Q: The target is phosphatidylserine decarboxylase from Vagococcus, or possibly one domain of it: MKKYFFLAWTGVLKQPWFAKIVDKLTSSKLSAKLIPFYIKHYQVEESSIELPLSEYPSIQAFFTRKLAAEKTNFQTDEKTYASPVQGLVKDFGELTSDKEFYIKDKMYSLEELVGVKDLDTTNSHFAILYLSPKNYHRFHAPIKGQYDVLRYLGKTSYPVNQQAVDYVDGLFTKNYRGVYAMNDDFYVPVGAVNINSIKDTFVSGSELAAGEELGYFNFGSTVVLFFMNKSIEWDSQIKKETPIELGQVLATIN
The starting design is a 65-residue minibinder: MSENKKKIVEVLMRIYERAKENGEDVSDLDSLSDLSEQEIDDLFGDGDPDIYEAMLDIIEEVFFQ
Where do they meet?

A: Mostly along the target's N-terminal helices. Binder helix 1 lies against target W9, W17, F18 and I21, the following loop passes target K24, and helix 2 covers target L30. Helix 3 and the tail reach from target L34 and F37 to F219. All structures here, and all verdicts on whether binding rises, falls or holds, are computed rather than measured. Each candidate carries substitutions in the binder and is compared with the reference, the best design so far.

Q: What does E to D at position 53 do?

A: Predicted stability is about unchanged, so the starting design remains the reference. In helix 3, E53 rests against target F37 and H41. The shorter aspartate leaves F37 but hydrogen-bonds to H41, perhaps an even trade.

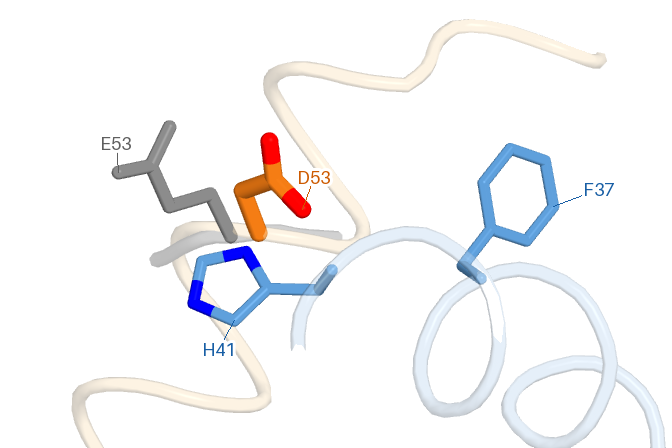
E to D at position 53 beside target F37 and H41, with the old side chain gray, the new one orange and the target's residues blue. These views use one predicted model apiece and draw its polar contacts as dashes; the text counts only contacts that most of the models share.

Q: And L to R at position 56?

A: A large predicted loss. This helix 3 leucine nestles among target F37, Y38 and H41. The candidate cannot be placed reliably, so its contacts are unknown, but a long, charged side chain probably suits that aromatic patch poorly.

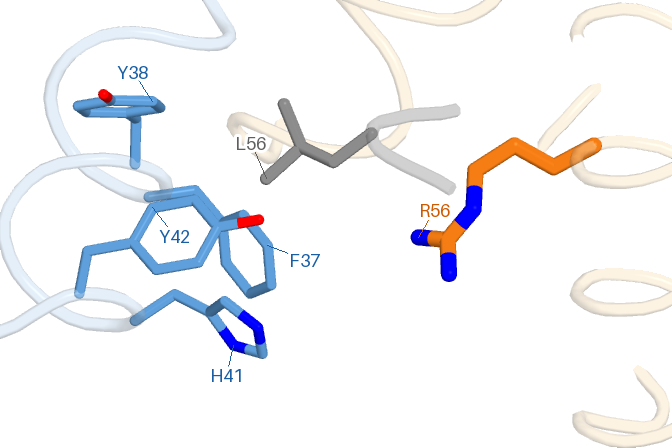
L to R at position 56, overlaid on the earlier pose, with target F37, Y38 and H41.

Q: What about D to H at position 30, I to L at 40 and F to N at 44?

A: Together they are predicted to stabilize the complex, and this candidate becomes the reference. Loop position 30 has no lasting contact either way. In helix 2, L40 adds target K29 to its contact with L30, while N44 keeps target L30 but loses S31. Binder E37 gains a salt bridge to target K29, and binder L32 settles against target K20 and K24. No single substitution can be credited.

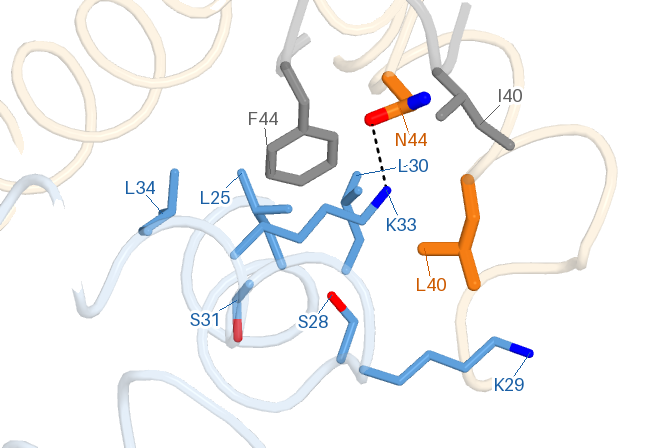
F to N at position 44 and I to L at 40, near target K29, L30 and S31.

Q: How does D to L at position 34 fare?

A: It is predicted to destabilize the complex strongly. The loop aspartate forms a salt bridge with target K24, whereas leucine finds no regular partner. Binder E37 also loses its bridge to target K29. Charge pairing appears important here.

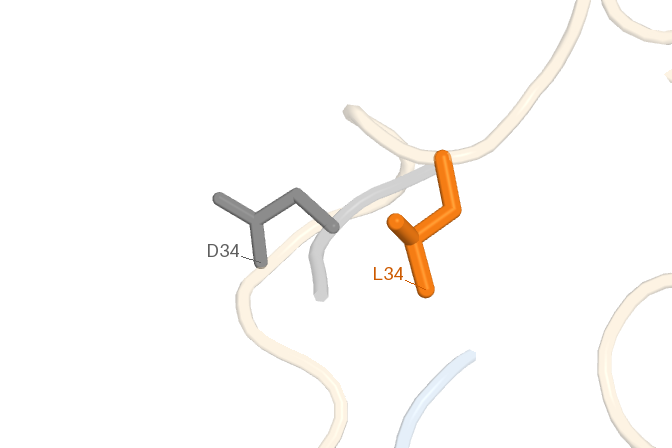
D to L at position 34, with the old binder overlaid on the new pose and no target residue near enough to draw.

Q: L to F at position 43?

A: The predicted loss is large. In helix 2, leucine touches target L30, while phenylalanine meets target L25 instead, and the bridge to target K29 disappears. The ring stays hydrophobic but may be too bulky for this spot.

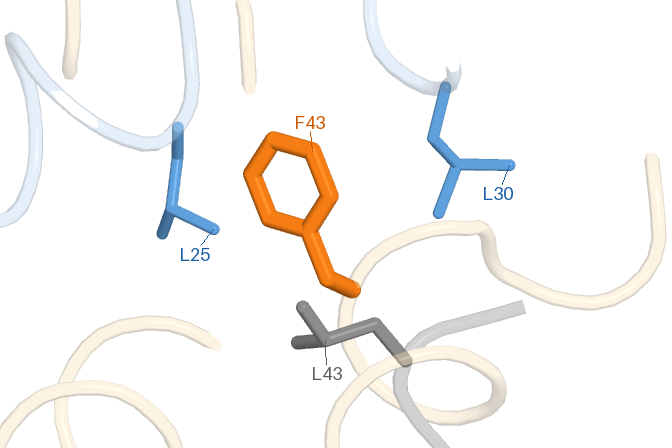
L to F at position 43, with target L25 and L30.

Q: Take L to E at position 35, E to D at 39 and M to K at 55.

A: These bring a large predicted loss, with no dependable binding arrangement. In the reference, loop residue L35 contacts target K24 and L25, helix 3's M55 contacts target L25, L30 and L34, and helix 2's E39 has no consistent partner. Putting charges against those leucines is a plausible cause, though the effects cannot be separated.

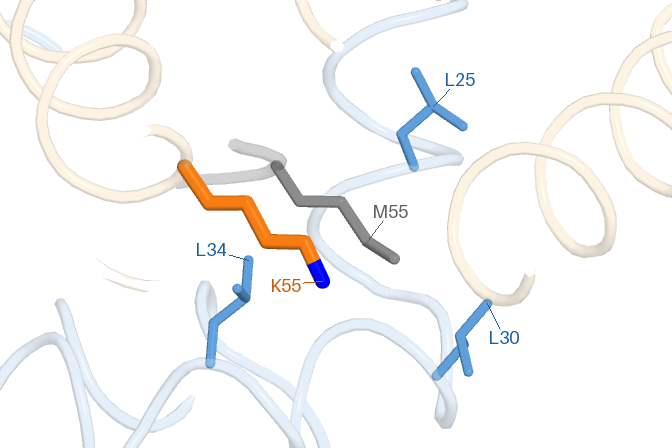
M to K at position 55, with target L25, L30 and L34.

Q: What of K to E at position 5, M to Q at 13 and V to A at 62?

A: The complex is predicted to be much less stable, and the binder's placement becomes uncertain. In the reference's helix 1, K5 grazes target W9, and M13 lies against target V12 and W17. Helix 3's V62 meets target F18 and A19. Losing hydrophobic surface at 13 and 62 could explain the result, but neither is tested alone.

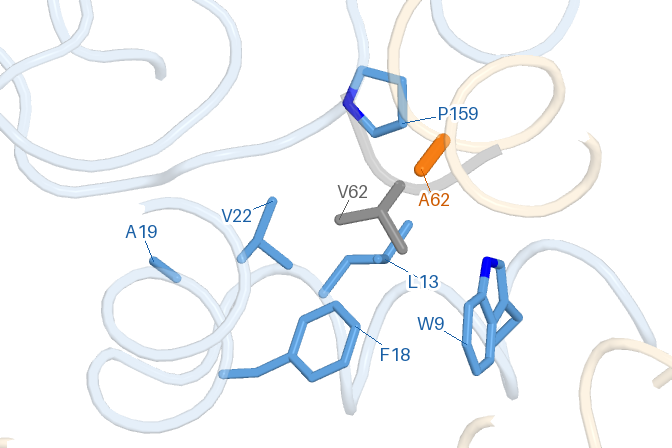
V to A at position 62, with target L13, F18 and A19.

Q: K to L at position 5, V to A at 9 and F to Y at 63?

A: A large loss is predicted, and the binder shifts. Position 5 still only brushes target W9. Alanine at 9 keeps target W9 but loses F18. At the end of helix 3, phenylalanine contacts target A19, V22, D23 and F219; tyrosine keeps only F219 of these, adding I195 and a backbone-mediated hydrogen bond to K104. The smaller alanine, the added hydroxyl or both may disturb the fit.

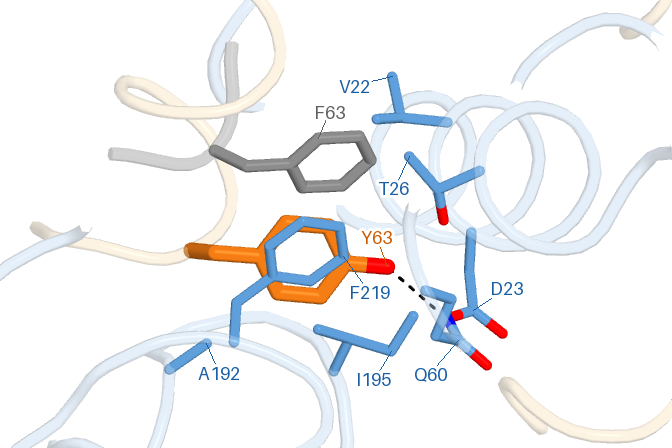
F to Y at position 63, with target V22, D23, I195 and F219.

Q: What happens with E to Q at position 61?

A: It is predicted to destabilize the complex greatly. This helix 3 glutamate leans on target L13, which glutamine hardly reaches. The binder moves, and its L32 loses a backbone hydrogen bond to target K24. The contacts do not explain why removing this charge matters so much.

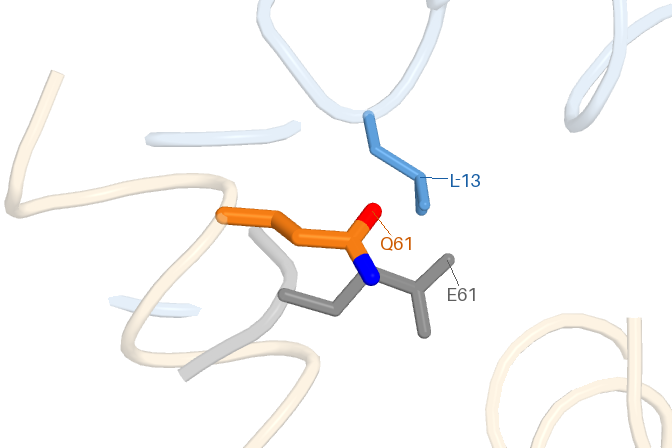
E to Q at position 61, beside target L13.

Q: And S to T at position 33?

A: That is a predicted loss. Both loop residues only skim target K24, but neighbouring binder L32 stops nestling against target K20 and K24. Threonine's branching may alter the loop's shape.

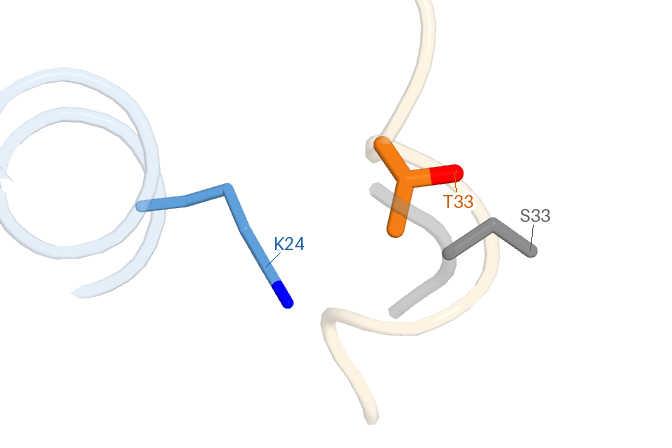
S to T at position 33, beside target K24.

Q: How about M to V at position 1, E to Y at 37 and L to W at 40?

A: The combination is predicted to destabilize the complex. Valine keeps the N-terminal contact with target W9. In helix 2, tyrosine gives up the salt bridge to target K29 and just grazes L30, while tryptophan keeps target L30 but loses K29. Releasing that lysine may be the cost.

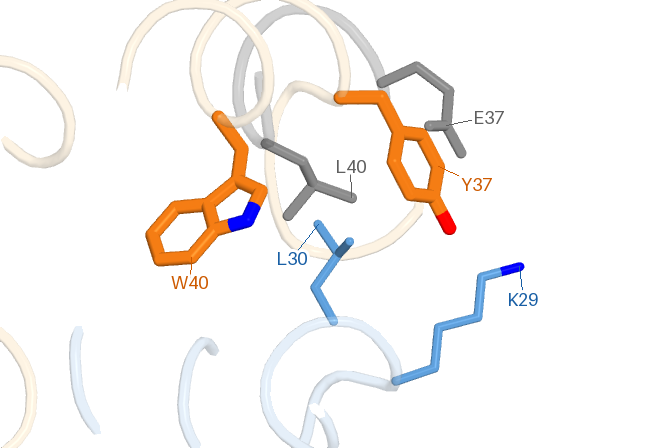
L to W at position 40 and E to Y at 37, with target K29 and L30 and the old binder overlaid on the new pose.

Q: L to E at position 29?

A: A predicted gain, making this candidate the reference. The loop leucine only brushes target K20; glutamate lightly touches target K20, K24, I195 and N196. No salt bridge appears, but a negative charge near two lysines plausibly helps. Elsewhere, binder L56 gains target L34, and binder Y52 loses a hydrogen bond to target K33.

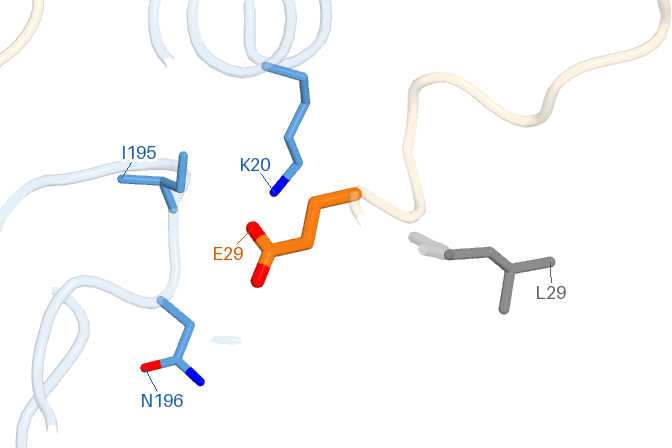
L to E at position 29, with target K20, I195 and N196 and the old binder overlaid on the new pose.

Q: What does M to I at position 55 give?

A: A loss is predicted. Methionine spans target L25, L30 and L34, whereas isoleucine reaches only L34. Both are hydrophobic, so length and flexibility seem to matter.

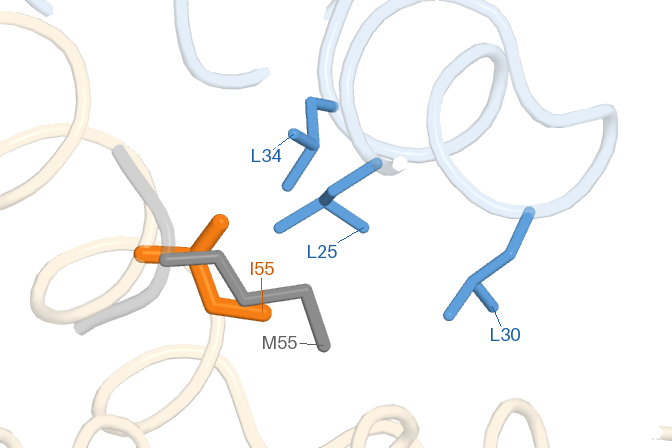
M to I at position 55, with target L25, L30 and L34.

Q: Consider S to N at position 27, L to Y at 32 and N to F at 44.

A: Predicted stability stays about level, and the reference stands. Loop position 27 remains marginal, brushing target W17 and K20 instead of K20 and Y158. Y32 keeps target K20 and K24 and adds I21, but loses the backbone hydrogen bond to K24. F44 extends from target L30 to S31 and L34, while the bridge to target K29 goes. Gains and losses may cancel.

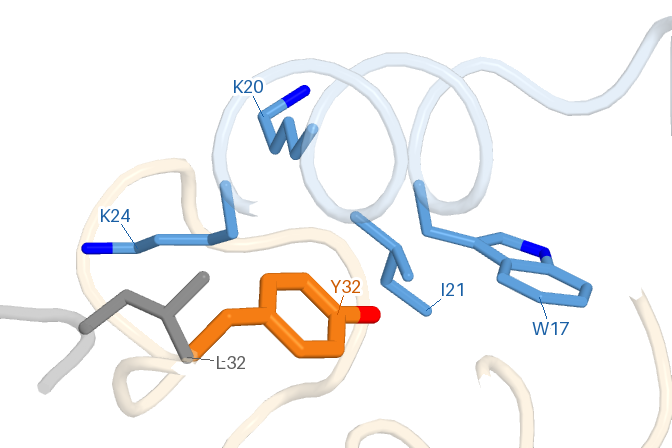
L to Y at position 32, with target K20, I21 and K24.

Q: And L to Y at position 32 alone?

A: It is predicted to destabilize the complex sharply. Tyrosine meets target I21 and K24, losing K20 and the backbone hydrogen bond. Binder D34's bridge to target K24 also breaks. The ring probably disturbs the loop, with the previous candidate's other substitutions somehow compensating.

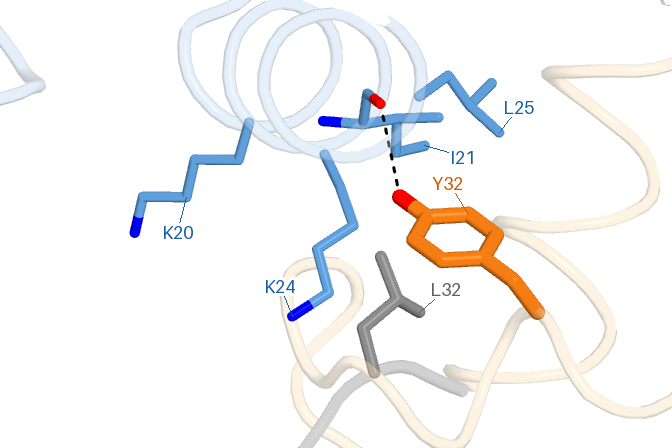
L to Y at position 32, with target K20, I21 and K24 and the old binder overlaid on the new pose.

Q: S to D at position 27, E to F at 29 and N to F at 44?

A: Together they give a predicted loss. D27 only grazes target W17. F29 touches target T156 and N194 and makes a backbone-mediated hydrogen bond to K20, while F44 spreads over target L25, L30, S31 and L34. However, the charge at 29 and the bridge to target K29 are gone, which may outweigh the added contact.

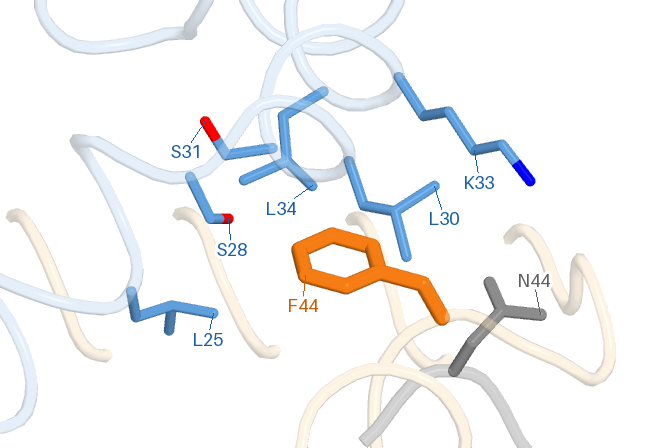
N to F at position 44, with target L25, L30, S31 and L34.

Q: What about V to G at position 26, L to F at 43 and E to R at 53?

A: The predicted destabilization is large. Glycine abandons the loop's contact with target W17, F43 again swaps target L30 for L25, and arginine leaves target F37 and scarcely reaches H41. The salt bridge to target K24 is lost too. F43 gives a large predicted loss alone in the earlier reference, so the other two need not be responsible.

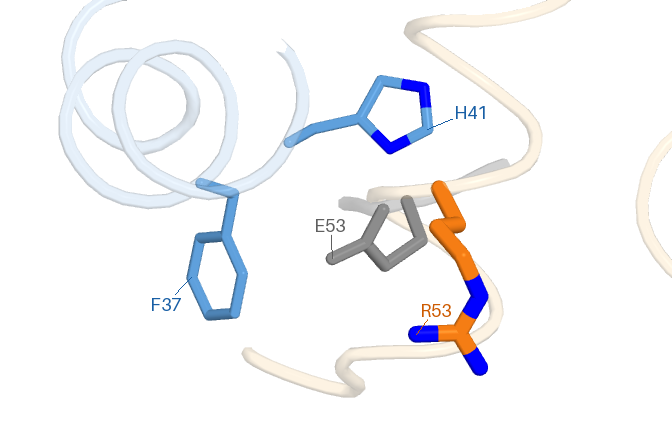
E to R at position 53, with target F37 and H41.

Q: Which design comes out best?

A: The one with L to E at position 29, D to H at 30, I to L at 40 and F to N at 44. It has a confidently modelled interface and a large predicted gain over the start: MSENKKKIVEVLMRIYERAKENGEDVSDEHSLSDLSEQELDDLNGDGDPDIYEAMLDIIEEVFFQ

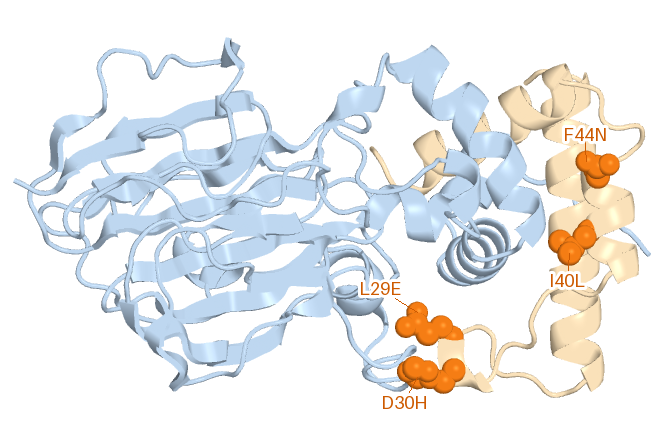
The final complex, target pale blue and binder pale orange, with side chains that differ from the start as orange spheres.

Q: What does this target want from a binder?

A: The predictions favor a well-fitted hydrophobic surface bordered by acidic residues. Binder L56 suits target F37 and Y38, the flexible M55 spans target L25, L30 and L34, and L43 fits target L30. Binder V9, V62 and F63 cover the region around target F18, A19 and F219, though the evidence for them comes only from combined substitutions.

Near target K20, K24 and K29, the predictions favor E29, D34 and, less certainly, E37, with L32 and S33 in the loop. They also favor keeping E61, for unclear reasons, while position 53 accepts either acid. They disfavor charges in the hydrophobic patches, aromatic rings at 43 or on their own at 32, branching at 33 or 55, and trading the acidic side chains near the target's lysines for hydrophobic ones.